# Mutating a nanobody against ribosomal RNA small subunit methyltransferase D

The starting design is a 121-residue nanobody (VHH) modelled against ribosomal RNA small subunit methyltransferase D from Cellvibrionales, or possibly one domain of it.

Target sequence: MKTSNRIRIIGGHWRSRHLRFAPTKSLRPSGDRTRERVFNWLREKIIGAQCIDLFAGSGALAFEALSRGAKSCLAVDNDPQTIGWLRYNSNRLRAQNLTIVESDSCLLVAKPPMQPANIVFLDPPFNTYSITELCQELETQQWLLPEAMIYVESSRTEADLCTPENWMLWRHKITGRVDIRLYRRSGTKP

Starting nanobody: QVQLVESGGGLVQAGGSLRLSCAASGYTDSINAAGWFRQAPGKEREGVAAMLFILGLTLYADSVKGRFTISRDKGKNTVYLQMDSLKPEDTATYYCAAGPTFSLRDYYDQWGQGTQVTVSS

Computed backbone of the complex, before any changes:
């Protein structure tokens, strides 16, 4: 059966190309408007950025970032079917600056990286992970460059998000049941 | 476009050690991860060890954890598998694999031809 769900890349050099992901009847990605908003917020940071998408899913954020001129992106997910679709989309788009990582993101960020990132996307499945703990690990384990941007998408019921004190909330929008935040990290500590 | 060549296999007695090498040549710009796989006769190929180059992360199959070590010589585009405390059940053809996906699963785009490791009791 060749049926799958599709999501559109909105801008950049893959504009209007589609990503395919696991067919489900119960899930329809919304978020053309949300992704357009997030990448408008990031427009002055995205060119040449080293990005990490810690819960890549369909790859909507990762591929959009690369399409808009990010230098590289790590796309992390722990689900084998999701990894399969990320590989499929990467091959179709000939994405040479995407690294696909089959891993649990909590385990991944618990170890320091060799290179910190300019932009991190945190879009975990709602109510499944402690976003507060992930944010603390990103800071403690030195995953972030000075002035790094951290995108967090959560359910409104997770309003008790506590981030490191050197992260300034820079943009915030609530749309329906989704709460999106973009933080700017301030600091010189590695 | 990318060629992977394994070497270092052979016959060794149980308890011994071998070091496998995997040299990469050709156009390697999109190679961000490497893995070692093995296949014994009558069995499916299984992941043994993997390394993500940019982060220095490693994964190991439970059956080899503590005995095998994956490493990389960045200057020579070479990945190694140090195999210590070898057991007869480690007998297999060992394959090097590489690509942009880091996993112990068979997600790699480039594969070597394999090198035989035989562990006698």

Numbering is sequential along each chain, with no antibody scheme. All structures and binding effects here are model predictions, and experiments might show otherwise.

The binder's CDR3 runs along a target strand, pairing backbone to backbone with I100 and E102 and forming salt bridges with target R87 and E102. CDR2 rests leucines on a hydrophobic patch made of target L74, L108, P113 and W143, while CDR1 touches target T99. Each variant is built on the running best and compared with it.

## P100H/Y107R

Problem: How does CDR3 fare when P100H/Y107R replaces a proline and a tyrosine?

Solution: The variant comes out ahead in the prediction and becomes the running best. Binder H100 keeps the backbone hydrogen bond to target I100. Binder R107 retains the tyrosine's contacts with target P80, I83 and R87 and adds a salt bridge to target E102, though it lies near the like-charged R87. The bridge may help, but the two mutations share the result.

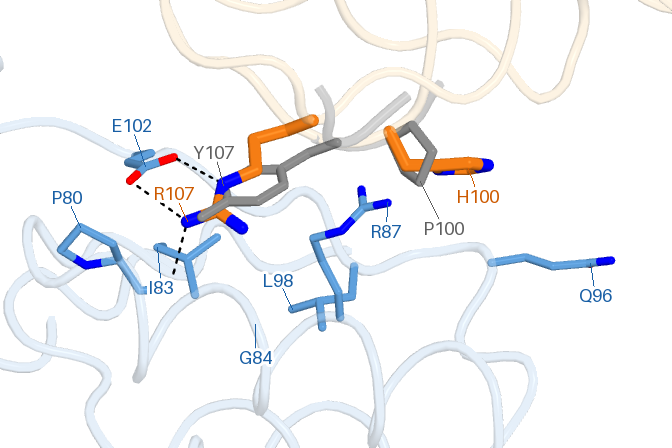
P100H/Y107R near target P80, I83, R87 and E102, with old side chains gray, new ones orange and target residues blue. Throughout, dashed lines are the polar contacts of just the one model drawn; some don't hold up in repeat predictions, and the text doesn't count them.

## L52F/D109G

Problem: What follows from L52F/D109G, which enlarges a CDR2 side chain and removes a CDR3 charge?

Solution: Computed binding goes down sharply, and no reliable pose emerges. Binder L52 only grazed target L74, T99 and V101, while binder D109 formed a salt bridge with target R87. Crowding or the missing charge could be responsible.

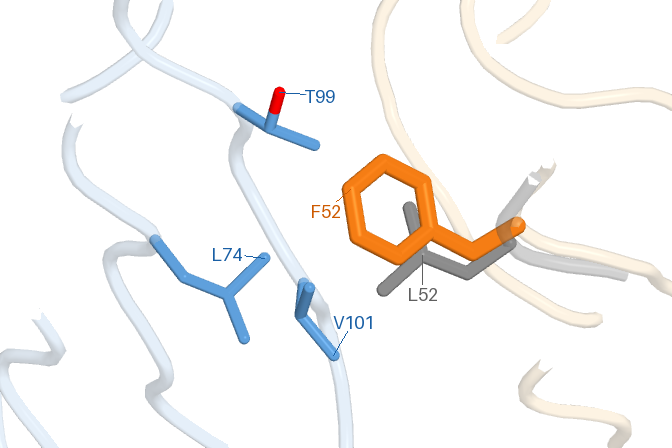
L52F beside target L74, T99 and V101.

## L57F

Problem: Does an aromatic ring in CDR2, from L57F, change anything?

Solution: It is predicted to strengthen binding and is carried forward. The leucine lay against target L108, whereas phenylalanine also reaches L107, probably burying more nonpolar surface. Binder L52 now settles against target V101 as well.

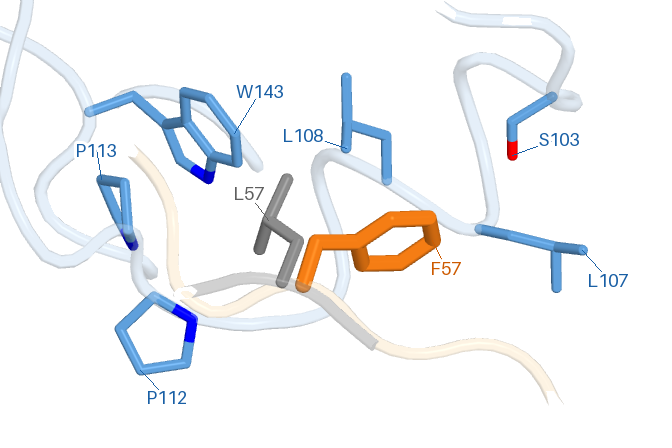
L57F beside target L107, L108 and W143.

## L52K/F102Q

Problem: What happens when L52K/F102Q makes a CDR2 and a CDR3 residue polar?

Solution: The result is a large predicted loss, with no dependable pose. Both original side chains covered target V101, and binder F102 also paired with the target strand. Polar replacements plausibly suit that valine poorly.

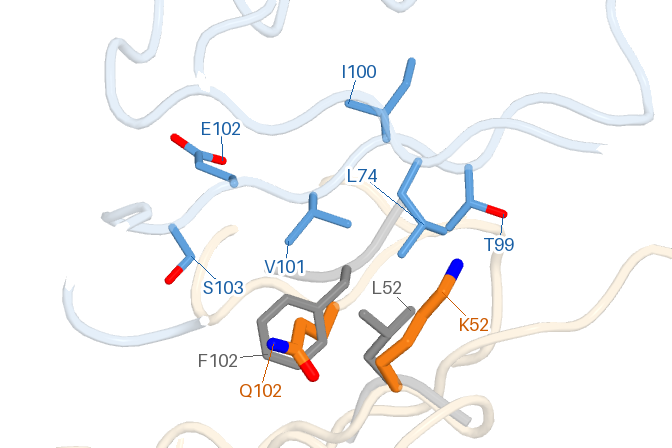
L52K/F102Q laid onto the earlier design's pose, near target L74, V101 and E102.

## L55I/T101R

Problem: How does L55I/T101R fare, with an isomer swap in CDR2 and a new charge in CDR3?

Solution: It falls far behind in the prediction and cannot be placed with confidence. Binder L55 sat against target L74, P113 and W143, and binder T101 hydrogen-bonded to target R87. An arginine there might repel R87, though either mutation could be at fault.

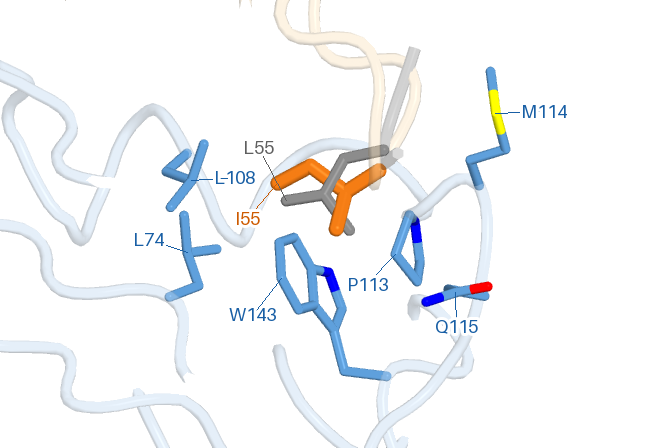
L55I among target L74, P113 and W143.

## L52Q/T58D

Problem: What does L52Q/T58D do by making CDR2 more polar?

Solution: It is predicted to diminish binding greatly. Binder residue 52 shifts from target V101 to T99, and binder D58, like the threonine, hardly reaches target K111. Binder L55 loses target P113 and W143 to binder F57, which leaves L107, suggesting a disturbed loop.

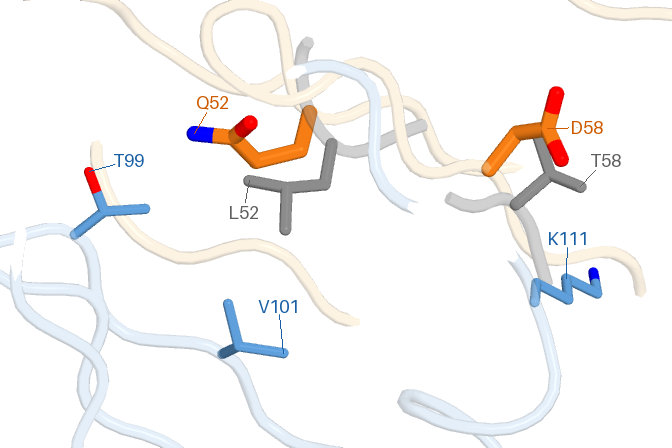
L52Q/T58D near target T99, V101 and K111.

## R107G

Problem: What is the effect of R107G, which strips a CDR3 side chain?

Solution: Predicted binding is about unchanged, and the running best keeps R107. Glycine holds the backbone hydrogen bond to target R87 but gives up the other contacts, including the salt bridge to target E102. Perhaps the arginine's attractions are offset by repulsion from R87, so contacts alone overstate its worth.

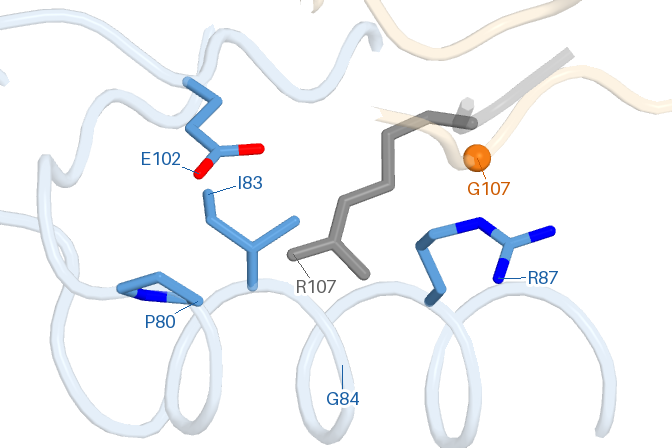
R107G near target P80, I83, R87 and E102.

## F57D

Problem: How does an acid compare with the CDR2 ring in F57D?

Solution: Computed binding drops steeply. Aspartate gains a salt bridge to target K111 and still touches L108, but loses L107. The charge pair apparently cannot repay the loss of a ring over those leucines.

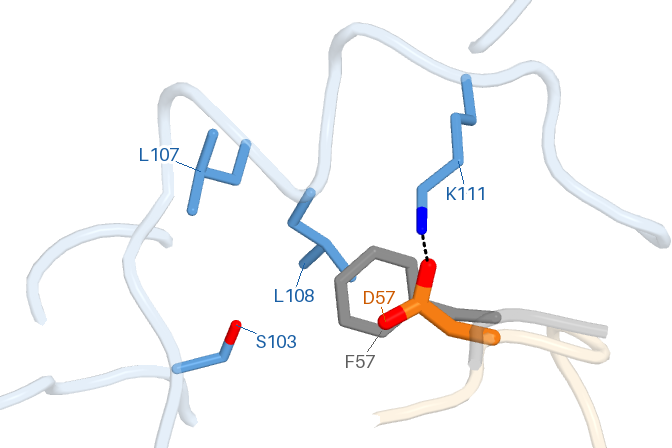
F57D near target L107, L108 and K111.

## G56E

Problem: What comes of giving a CDR2 glycine a side chain with G56E?

Solution: The prediction is essentially level, so G56 stays. Glutamate rests on target M114, which glycine only brushed, but finds no charged partner. The added contact seems to matter little.

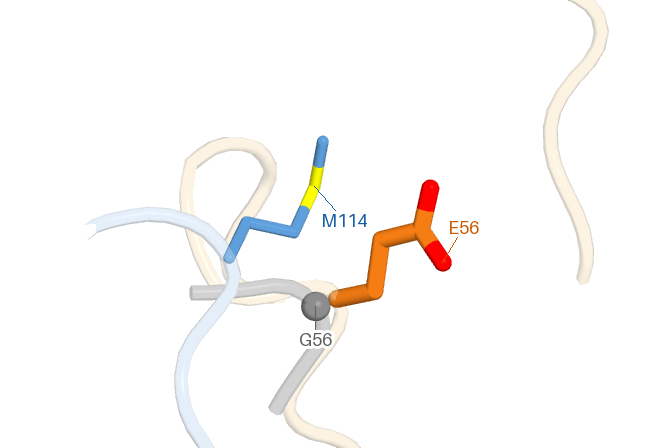
G56E beside target M114.

## F57W/R105D

Problem: Where does F57W/R105D lead, with a bigger CDR2 ring and a reversed CDR3 charge?

Solution: It brings a large predicted loss and leaves the pose uncertain. Binder R105 lay against target P80 and formed a salt bridge with E102, which aspartate would likely repel. Tryptophan may also fit poorly over target L107 and L108, but the effects cannot be separated.

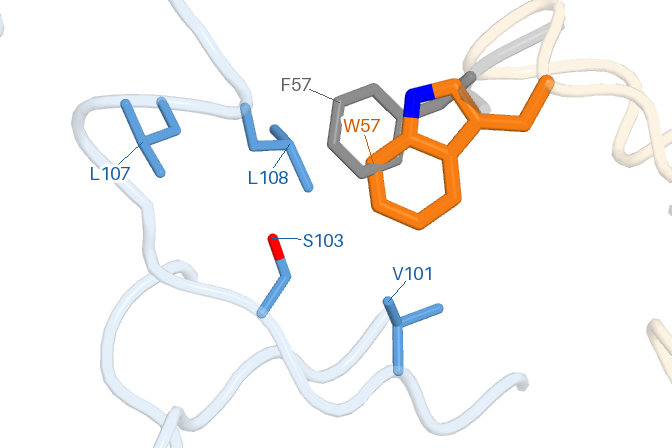
F57W near target V101, L107 and L108.

## L55I/R107P

Problem: How does the CDR2 isoleucine fare alongside a CDR3 proline in L55I/R107P?

Solution: The pair is predicted to weaken binding. Binder I55 keeps the leucine's contacts and adds target L108, while binder P107 retains contact only with target R87. Since glycine at 107 was tolerated, lost contacts explain little. Proline's rigidity or isoleucine's branching may be the cost.

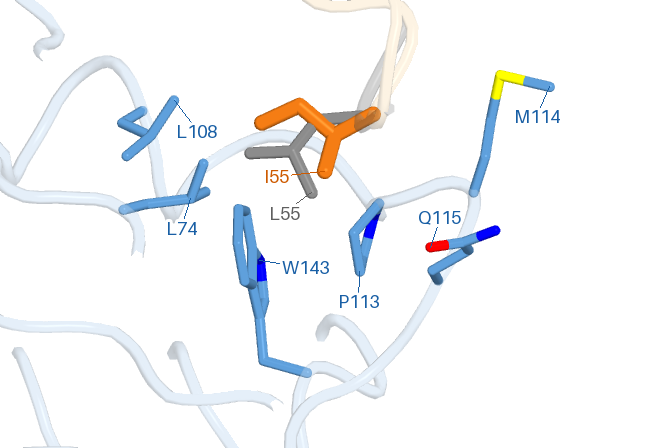
L55I among target L74, L108, P113 and W143.

## L52M

Problem: What does L52M do by putting a flexible, still nonpolar side chain in CDR2?

Solution: It comes out far behind in the prediction. Methionine keeps target V101 and adds L74, yet elsewhere binder L55 loses target P113, binder F57 loses L107, and binder R105 packs less against E102. Leucine's shape may be what keeps its neighbors seated.

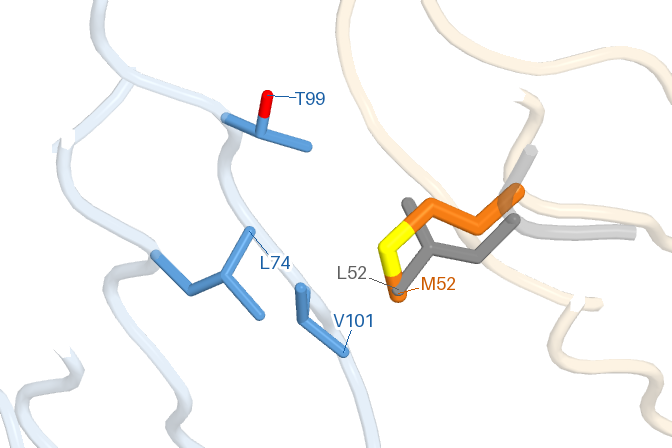
L52M beside target L74, T99 and V101.

## N32K/I54V

Problem: What results from N32K/I54V, which adds a CDR1 charge and trims a CDR2 residue?

Solution: Computed binding goes up, and both mutations join the running best. Binder K32 still lies against target T99 but lacks asparagine's hydrogen bond. Binder V54 meets target L74, which isoleucine only skimmed. A closer fit may contribute, although neither mutation is tested alone.

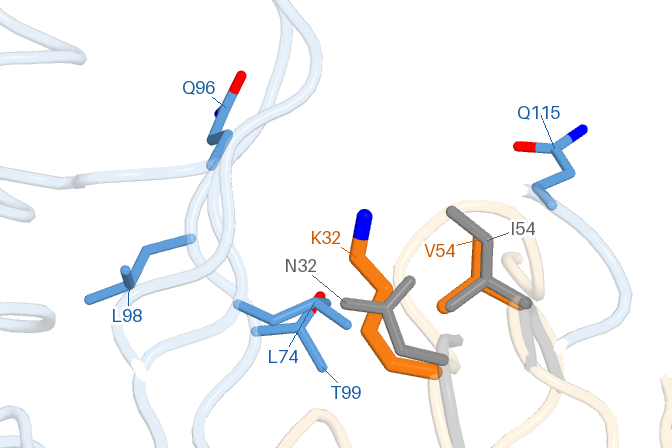
N32K/I54V near target L74, Q96, L98 and T99.

## F57Y/H100T

Problem: How does F57Y/H100T fare, bringing a hydroxyl to both CDR2 and CDR3?

Solution: It is predicted to boost binding and becomes the running best. Binder Y57 preserves the ring's packing on target L107, L108 and K111 and adds a hydrogen bond to target S103. Binder residue 100 makes little contact before or after, while binder K32 now bonds to the backbone of target Q96 and L98. The tyrosine is a plausible contributor, but its effect is not isolated.

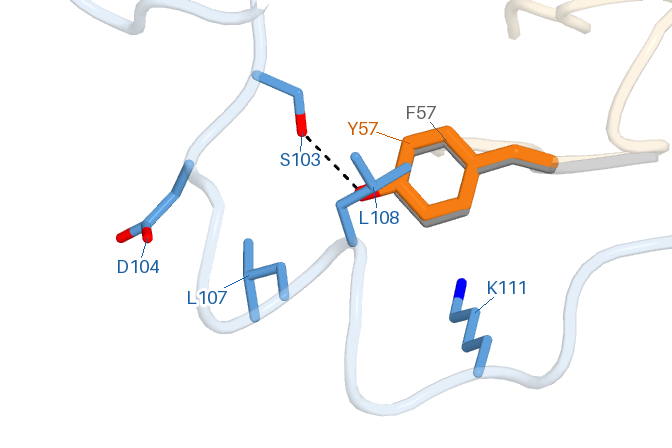
F57Y near target S103, L107, L108 and K111.

## K32A/Y57L

Problem: What happens when K32A/Y57L shortens the CDR1 lysine and restores the CDR2 leucine?

Solution: Predicted binding falls heavily. Binder A32 loses the bonds to target Q96 and L98, and binder L57 reaches only target L108. Binder L52 also leaves target V101. This fits the earlier preference for a ring at 57, though alanine may add to the loss.

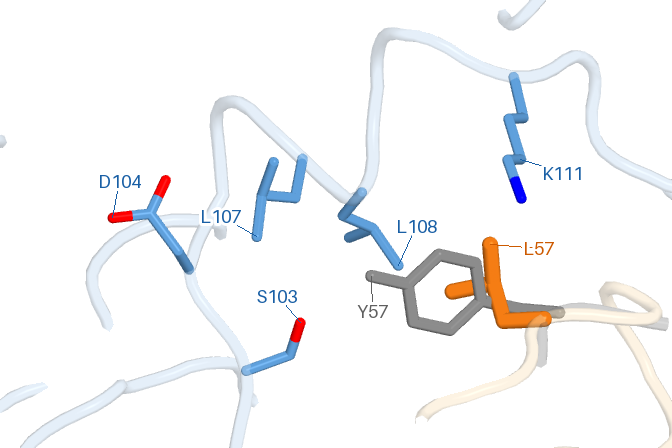
Y57L near target S103, L107, L108 and K111.

## V54A/Y57K

Problem: How does CDR2 respond to the smaller residue and added charge of V54A/Y57K?

Solution: The outcome is a large predicted loss. Binder A54 scarcely reaches target L74 and Q115, where valine packed. Binder K57 touches target W143 and bonds to the backbone of K111 and P112, but abandons target S103 and L107. Binder K32 loses its hydrogen bonds too, and the new contacts apparently do not compensate.

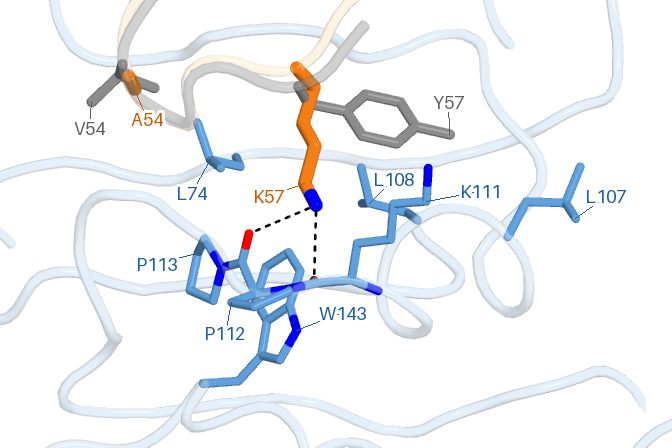
V54A/Y57K near target L74, L107, K111 and W143.

## What the target wants

The best design is N32K/I54V/L57Y/P100T/Y107R. It comes out far ahead of the start in the prediction, with a confidently modelled interface.

Final nanobody: QVQLVESGGGLVQAGGSLRLSCAASGYTDSIKAAGWFRQAPGKEREGVAAMLFVLGYTLYADSVKGRFTISRDKGKNTVYLQMDSLKPEDTATYYCAAGTTFSLRDRYDQWGQGTQVTVSS

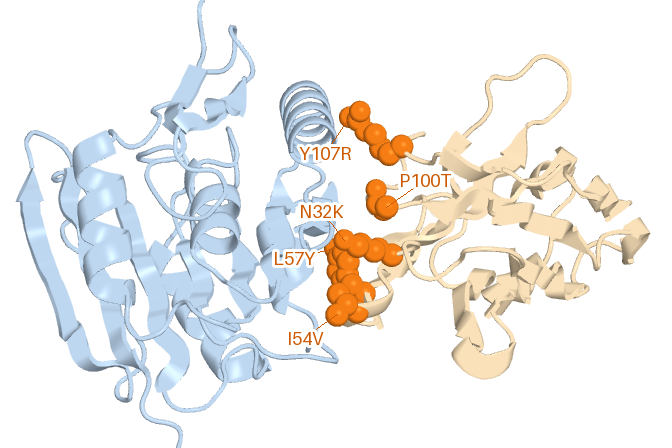
The final complex, with the target pale blue, the binder pale orange and side chains that differ from the start as orange spheres.

The predictions favor a closely fitted, largely nonpolar CDR2. Binder position 57 does best with phenylalanine or tyrosine over target L107 and L108, with tyrosine also reaching target S103. Position 52 favors leucine against target V101, since even methionine fares badly. With less certainty, binder V54 and L55 suit the patch around target L74 and W143, and binder K32 suits the backbone of target Q96 and L98.

In CDR3, the favored design keeps binder F102 paired with the target strand and covering V101, binder T101 bonded to target R87, and binder S103 and R105 engaging target E102. Support for these comes from contacts and paired mutations only. Binder positions 56 and 107 tolerate glutamate and glycine respectively.

The predictions argue against replacing L52 or putting a charged or aliphatic residue at 57. More tentatively, they disfavor like charges facing target R87 or E102, and extra contacts gained by unseating neighboring residues.